Binder variants against Acinetobacter protoporphyrinogen IX dehydrogenase [quinone]

Target sequence: MKNILILFSTTDGQTLKISNYIKDILLGYGFKISVFSIDDYSKIDIKYDFILIGASIRYGKYSQSLYKFIENNLQELESINNGFFSVSATARKKGRDIPELDNYFKKFKEKTNWKPDIVGVFSGAINYPKYNIIDRYMIKFIMYLTNGPTNLSKTFEFTDWNKVSLFAIKIVDIFKYQNNFDSQ

Starting minibinder sequence: SSVKEEIRKIKKKMKEVLDENEEDFKEEKDEEKRRVFEEMRRLHKESGKNPEKILDALEDIVELIKENLGEEENFEIKEELLEIVEKLRKRLNQ

Structure prediction before any mutation:
Amino acid sequence: MKNILILFSTTDGQTLKISNYIKDILLGYGFKISVFSIDDYSKIDIKYDFILIGASIRYGKYSQSLYKFIENNLQELESINNGFFSVSATARKKGRDIPELDNYFKKFKEKTNWKPDIVGVFSGAINYPKYNIIDRYMIKFIMYLTNGPTNLSKTFEFTDWNKVSLFAIKIVDIFKYQNNFDSQ
Amino acid sequence: SSVKEEIRKIKKKMKEVLDENEEDFKEEKDEEKRRVFEEMRRLHKESGKNPEKILDALEDIVELIKENLGEEENFEIKEELLEIVEKLRKRLNQ
């Protein structure tokens, strides 16, 4: 039985929701899944067969605790099959959900020595009721300009769950290819 | 030209948002947020019909929010507005 560790860094809960969705898919393929907040996890145990790190954008960047965790665990990350996924509202735009074109992921690659084996970029959500009054109306204005949702009493989820599912299958496929090569 | 009309339409859309929500801002108990909102309205109004001044006002409003309320959870979305302004300014200067 393969053990998968999922670590998340979230600002509004959407990264955790995506993490749990990936977990549920992987459970269906017979993996053992552990999910933790990166803030509650200090050192990667080498017993894991795959490490997945998911992070959302906060204040235009990924958290410093994410970068510190990666630095402290770089050896483990480089020795274990691994993946990264990014969550941002900007990824809702066509062409902005591709890792090679995502400016936040480009900056991530500049700030860390970790080179994830697989990468996903997913859109998140807008939760108008949680925002302060100035942000709520500025975001409404920006959505109005970009033909996005403007109902201030609602949350709007942009996440493409089919893309998330396909990303989870990439993880499954890593072990499928390994088994095929090992058995031949 | 069509870029000037597009910029003036953006100003009209912002006026709609500001007007529709004026009562909520008047009822806001946080004095700093009320002051920021009133300054936003002033910058918007004083930009007039001049496309360059309208774009300047939009940038000034983003900076006003940033300087007075600090970092926010949704700053990436405000950067989208600045990207729109930059694209329009380039088109205006062609």
């Amino acid at each position: 039985m393969k053990n998968i560790l999922i670590l998340f860094s979230t600002t509004d809960g959407q990264t955790l929701k995506i993490s749990n969705y990936i977990k549920d898919i992987l459970l269906g393929y017979g993996f053992k899944i552990s999910v933790f907040s990166i803030d509650d996890y200090s050192k990667i145990d080498i017993k894991y067969d795959f490490i997945l790190i998911g992070a959302s954008i906060r204040y235009g960047k990924y958290s410093q605790s994410l970068y510190k965790f990666i630095e402290n665990n770089l050896q483990e990350l480089e020795s274990i099959n691994n993946g990264f996924f990014s969550v941002s509202a900007t990824a809702r735009k066509k062409g902005r959900d591709i890792p090679e074109l995502d400016n936040y992921f480009k900056k991530f690659k500049e700030k860390t020595n970790w080179k994830p084996d697989i990468v996903g970029v997913f859109s998140g959500a807008i939760n108008y009721p949680k925002y302060n009054i100035i942000d709520r109306y500025m975001i409404k204005f920006i959505m109005y300009l970009t033909n996005g949702p403007t109902n201030l009493s609602k949350t709007f989820e942009f996440t493409d769950w089919n893309k998330v599912s396909l990303f989870a299958i990439k993880i499954v496929d890593i072990f499928k290819y390994q088994n095929n090569f090992d058995s031949q | 030209s069509s870029v000037k009309e597009e910029i003036r339409k953006i100003k009209k859309k912002m006026k709609e948002v500001l007007d529709e929500n004026e009562e909520d801002f008047k009822e806001e108990k946080d004095e700093e947020k009320r002051r920021v909102f009133e300054e936003m309205r002033r910058l918007h109004k004083e930009s007039g019909k001049n496309p360059e001044k309208i774009l300047d006002a939009l940038e000034d409003i983003v900076e006003l929010i940033k300087e007075n309320l600090g970092e926010e959870e949704n700053f990436e979305i405000k950067e989208e507005l600045l990207e729109i302004v930059e694209k329009l300014r380039k088109r205006l200067n062609q």

All structures were computed, and effects on binding were judged from the predicted interfaces rather than measured.

(1) With binder Lys13 to Asn and Glu76 to Met, predicted affinity was flagged as down from the starting baseline. Lys13, in helix 1, had rested against target Tyr144 and Leu145, while Glu76, in helix 4, had touched target Ile57 and hydrogen-bonded to the target backbone at Ala89. The candidate could not be placed reliably, leaving its contacts unknown, and neither swap was kept.

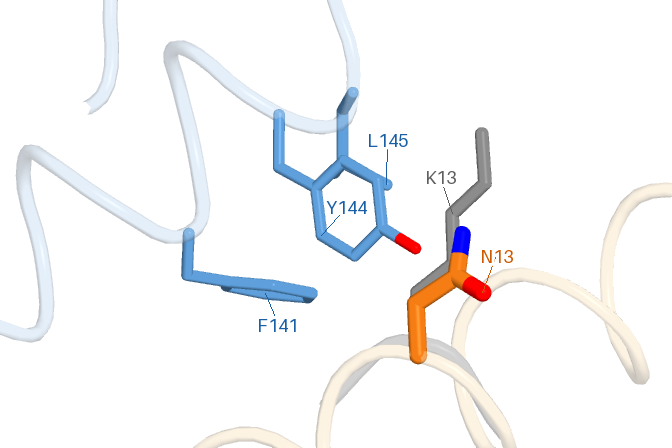
Lys13 to Asn is overlaid on the baseline pose, with the old side chain gray, the new one orange, and target Phe141, Tyr144 and Leu145 blue. These views use one predicted model apiece and draw its polar contacts as dashes; the text goes by what most predictions agree on, which may be fewer bonds.

(2) The Asp24 to Phe variant of the binder was predicted to lose affinity. Asp24, in helix 1, had hydrogen-bonded to target Tyr137. No dependable pose emerged, but a phenyl ring cannot supply that bond, which may explain the loss. Asp24 was retained.

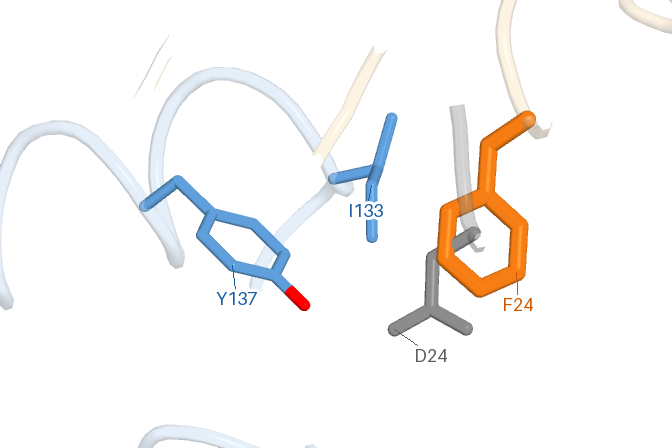
Asp24 to Phe is shown with target Ile133 and Tyr137.

(3) Our calculations indicated that Lys13 to Leu with Glu80 to Asp disfavored complex formation. Binder Lys13 had contacted target Tyr144 and Leu145; binder Glu80, in helix 4, had hydrogen-bonded to target Thr90 and formed salt bridges with target Arg92 and Lys93. The shorter aspartate might not reach those partners, but the pose was uncertain and either swap could have been responsible. Both were dropped.

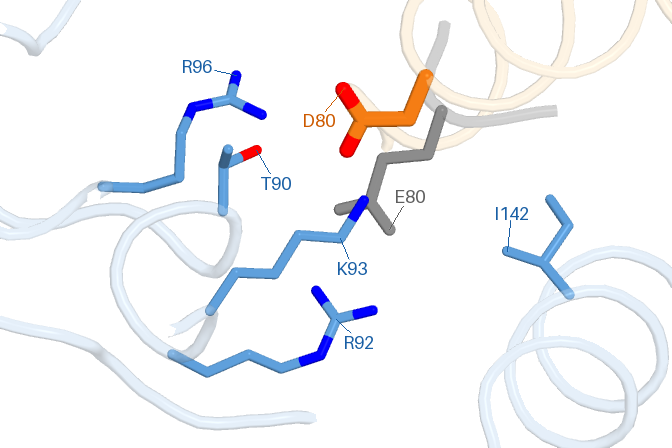
Glu80 to Asp is overlaid on the baseline pose beside target Thr90, Arg92 and Lys93.

(4) For Glu28 to Phe, predicted affinity was flagged as sharply down. Binder Glu28, in the loop after helix 1, had lain against target Ile133. An aromatic ring might seem to suit that nonpolar neighbor, and without a trustworthy pose the contacts did not explain the loss. The baseline stood.

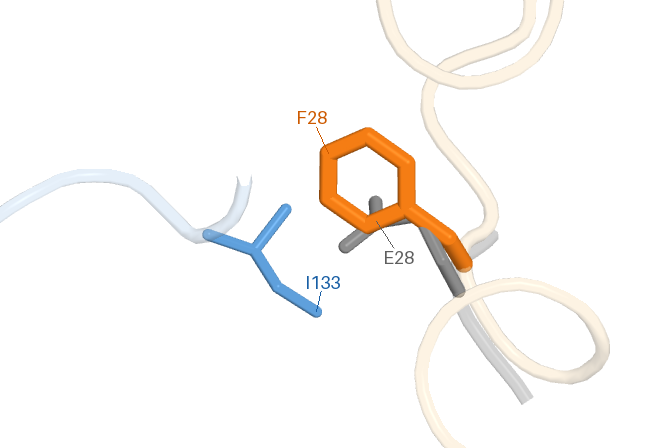
Glu28 to Phe is shown beside target Ile133.

(5) The variant combining Met14 to Val and Glu71 to Leu was predicted to lose much of its affinity. Binder Met14, in helix 1, had met target Phe141, and binder Glu71, in the loop before helix 4, had met target Tyr59. One swap shortened a flexible side chain and the other removed a charge, but their effects could not be separated. The candidate lacked a reliable pose and was set aside.

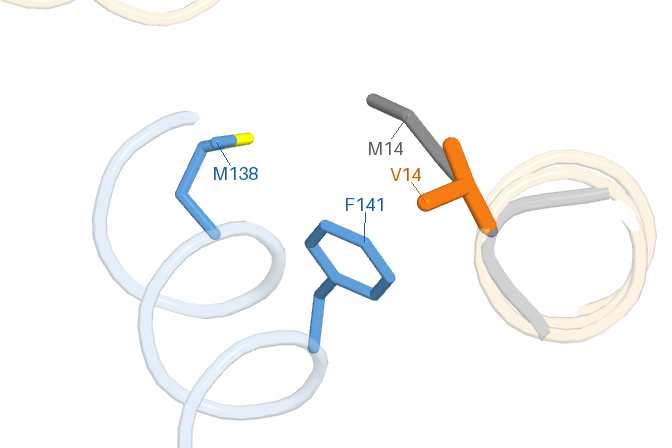
Met14 to Val is overlaid on the baseline pose near target Met138 and Phe141.

(6) Our calculations indicated that Met40 to Phe strongly disfavored complex formation. Binder Met40, in helix 2, had nestled against target Met138. A rigid ring may fit poorly where methionine could bend, although the modelled complex was too uncertain to confirm this. Met40 was kept.

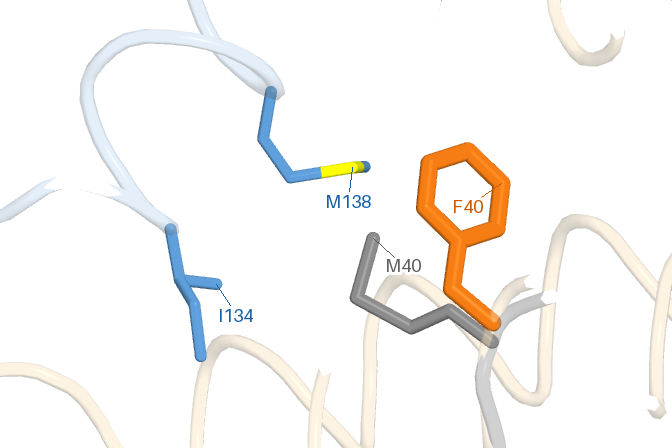
Met40 to Phe is overlaid on the baseline pose near target Ile134 and Met138.

(7) With Met14 to Ser, predicted affinity was flagged as down. The candidate's placement was unresolved, but small, polar serine would be a poor substitute for methionine against target Phe141. A need for a long nonpolar side chain would also fit the valine result in candidate 5. The baseline was unchanged.

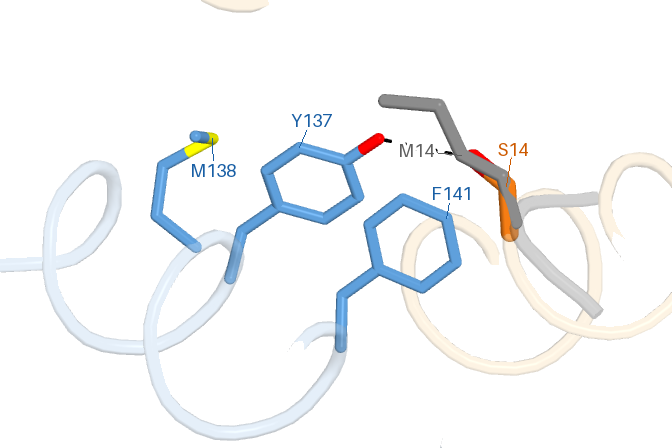
Met14 to Ser is shown with target Tyr137, Met138 and Phe141.

(8) The variant carrying Glu80 to Phe and Glu83 to Phe was predicted to suffer a large loss of affinity. In binder helix 4, Glu80 had engaged target Thr90, Arg92 and Lys93, and Glu83 had formed a salt bridge with target Arg96. Uncharged rings probably left this basic patch without suitable partners, though no credible pose was obtained. Both glutamates stayed.

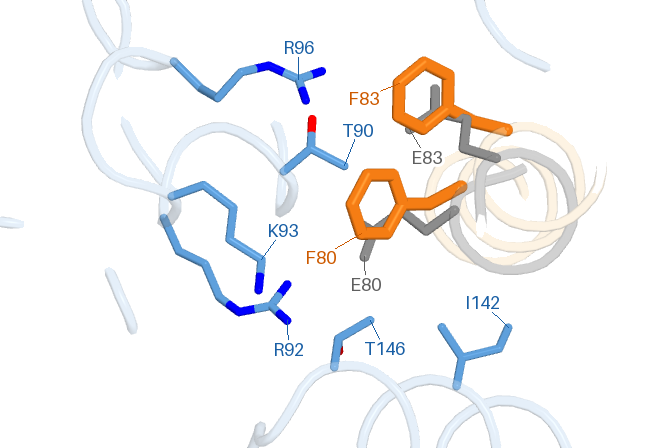
Glu80 to Phe and Glu83 to Phe are shown with target Thr90, Arg92, Lys93 and Arg96.

(9) Our calculations indicated that Ile65 to Phe strongly disfavored association with the target. Binder Ile65, in helix 3, had fitted against target Ile134 and Met138. The new contacts could not be established, but as at binder position 40, a larger ring may have crowded the site. The swap was discarded.

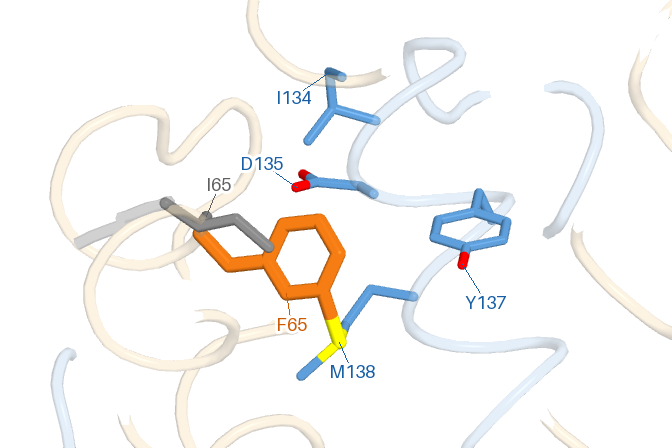
Ile65 to Phe is shown with target Ile134, Asp135, Tyr137 and Met138.

(10) For Glu71 to Leu with Glu76 to Gln, predicted affinity was flagged as steeply down. Binder Glu71 had touched target Tyr59, and binder Glu76 had engaged target Ile57 and Ala89; their replacements could not be positioned with confidence. Both candidates containing Leu71 fared very poorly, which cast suspicion on that swap, but it was never tested alone. The starting design remained the baseline.

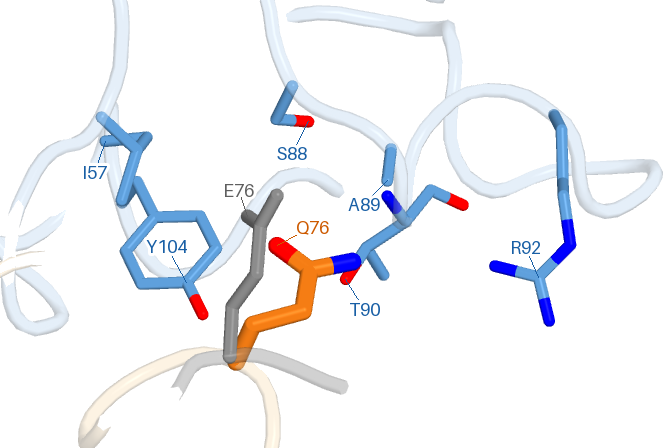
Glu76 to Gln is overlaid on the baseline pose near target Ile57, Ala89 and Tyr104.

(11) The Glu72 to Thr variant of the binder was predicted to gain affinity. Glu72, in the loop before helix 4, had held its negative charge close to target Asp135. Neutral threonine preserved the contact, presumably without the repulsion. Elsewhere, binder Glu20 gained contact with target Tyr137, and binder Glu79 hydrogen-bonded to target Tyr104. This candidate became the baseline.

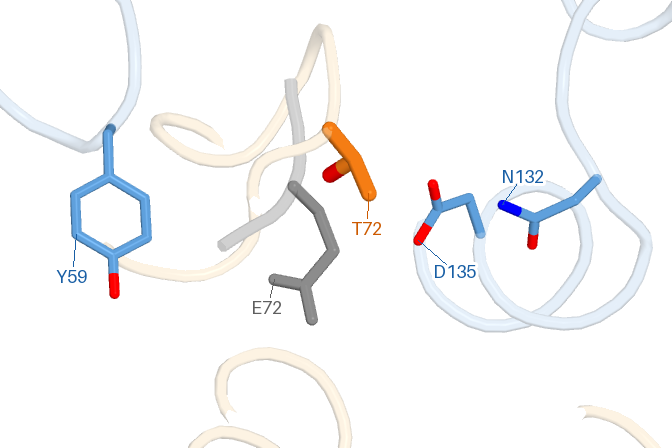
Glu72 to Thr is shown with target Tyr59, Asn132 and Asp135.

(12) Our calculations indicated that Ile77 to Thr with Glu79 to Asp was roughly neutral toward complex formation. In binder helix 4, Ile77 had contacted target Ala89, Ile126, Ile142 and Met143, whereas Thr77 reached only Ile142. Binder Asp79 kept the hydrogen bond to target Tyr104 and added another to the backbone of target Gly60. The added bonding may have offset the lost nonpolar contact. Neither swap was carried forward.

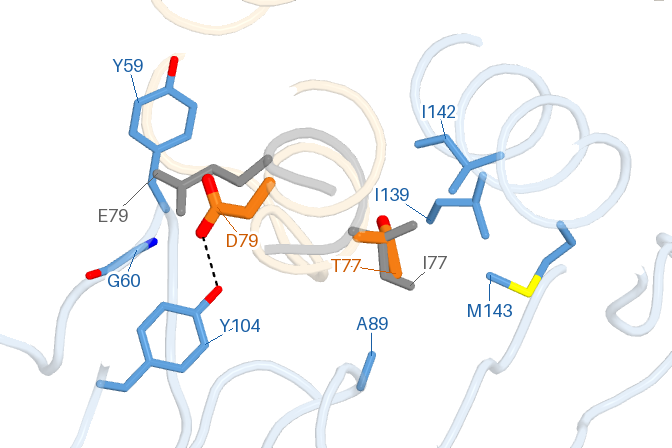
Ile77 to Thr and Glu79 to Asp are shown with target Gly60, Ala89, Tyr104 and Ile142.

(13) With Lys33 to Phe and Lys78 to Tyr, predicted affinity was flagged as up. In binder helix 2, Phe33 kept the lysine's contacts with target Asn132 and Ile134 and also reached Ile133. In binder helix 4, Lys78 had formed a salt bridge with target Asp135 and touched Met138 and Ile142; Tyr78 hydrogen-bonded to Asp135 and lay against it and Met138. The rings may have covered this largely nonpolar target helix better, although neither swap was isolated. Some contacts lapsed, including the hydrogen bond from binder Glu16 to target Tyr144. Both swaps entered the baseline.

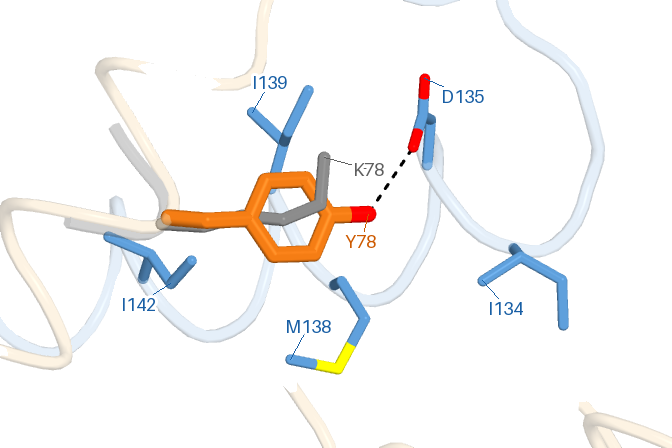
Lys78 to Tyr is shown with target Asp135, Met138 and Ile142.

(14) The variant with Ile77 to Arg and Tyr78 to Asn was predicted to lose affinity heavily. Binder Arg77 still touched target Ala89 and Ile139, but gave up Ile142 and Met143 and brought positive charge near target Arg92. Binder Asn78 lost the hydrogen bond to target Asp135 and only grazed Met138 and Ile142. Repulsion and thinner nonpolar contact could both have contributed. The baseline kept Ile77 and Tyr78.

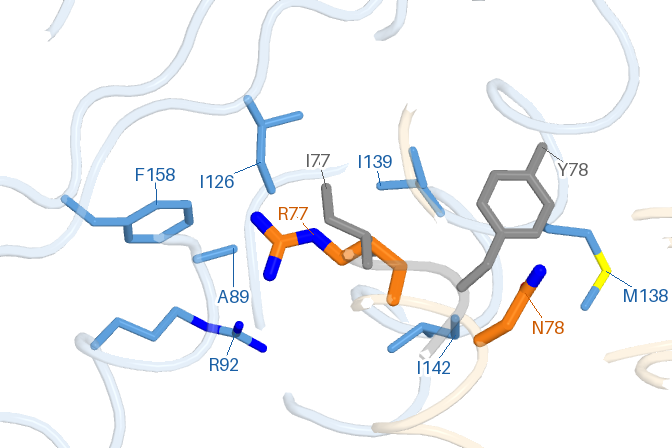
Ile77 to Arg and Tyr78 to Asn are shown with target Ala89, Arg92, Met138 and Ile142.

(15) Our calculations indicated that Glu31 to Lys with Thr72 to Pro favored complex formation. Binder position 31, in helix 2, made no persistent target contact before or after. Binder Thr72 had hydrogen-bonded to target Asp135 in this baseline, whereas Pro72 merely brushed target Tyr59 and Asp135. The contacts therefore did not explain the gain; a stiffer loop or altered overall charge remained conjecture. Both swaps were adopted.

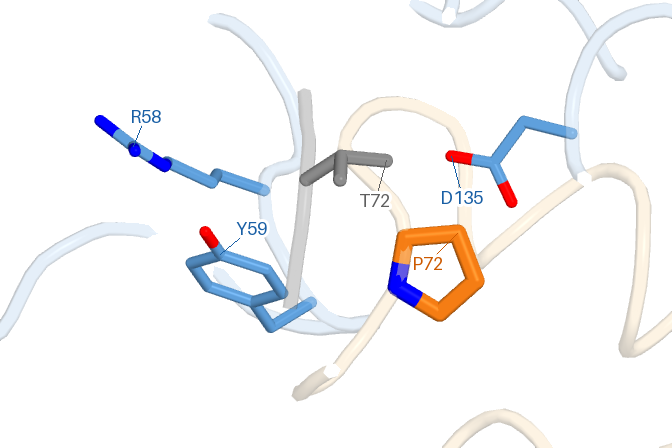
Thr72 to Pro is shown with target Arg58, Tyr59 and Asp135.

(16) For Pro72 to Ala with Leu81 to Pro, predicted affinity was flagged as down. Binder Ala72 made fuller contact than proline, meeting target Tyr131 and hydrogen-bonding through its backbone to target Asp135. Binder Pro81 kept the leucine's contact with target Ile142 but lost Phe141. The pose shifted, separating binder Ile10 from target Phe141 and Leu145. Proline may have distorted helix 4, although the swaps were not tested apart. Neither was kept.

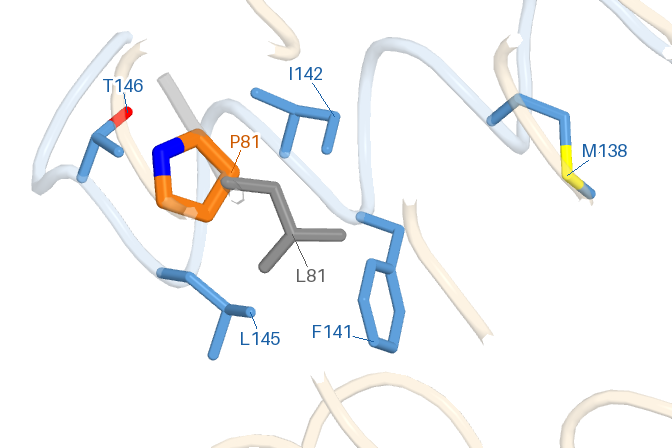
Leu81 to Pro is shown with target Phe141, Ile142 and Leu145.

Candidate 15 was the best overall, differing from the start by Glu31 to Lys, Lys33 to Phe, Glu72 to Pro and Lys78 to Tyr. Its interface was modelled with confidence, and its predicted binding was far better than that of the starting design.

Final sequence: SSVKEEIRKIKKKMKEVLDENEEDFKEEKDKEFRRVFEEMRRLHKESGKNPEKILDALEDIVELIKENLGEPENFEIYEELLEIVEKLRKRLNQ

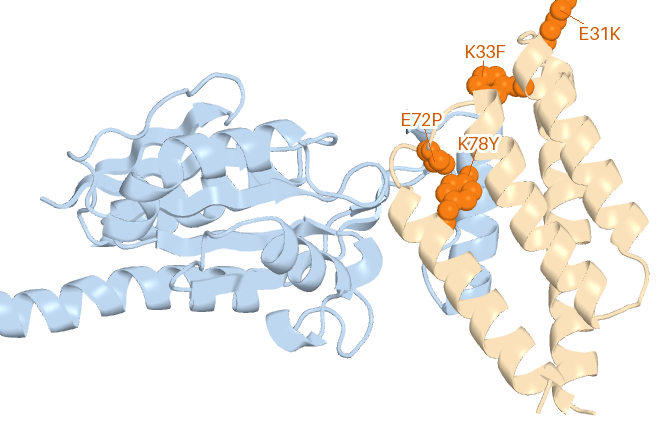
The final complex is shown with the target pale blue, the binder pale orange and side chains differing from the start as orange spheres.

Overall, the predictions favored nonpolar coverage of the target helix spanning Ile133 to Leu145. Binder Ile10, Met14, Val17, Leu58 and Leu81 gathered around target Phe141; binder Phe25, Met40 and Ile65 covered the region of target Ile134 and Met138; and binder Ile77 reached target Ile139, Ile142 and Met143. Aromatic residues were favored as a pair at binder positions 33 and 78, whereas positions 40 and 65 preferred methionine and isoleucine to phenylalanine.

Around this core, the predictions favored matched polar groups: binder Glu80 and Glu83 facing target Arg92, Lys93 and Arg96, binder Asp24 bonding to target Tyr137, and an uncharged residue at binder position 72 beside target Asp135. They disfavored serine at binder position 14 and phenylalanine at 24 or 28. On the weaker evidence of paired swaps, they also argued against replacing binder Lys13, Glu71 or Glu76, placing a positive charge near target Arg92, or introducing proline at position 81 within binder helix 4.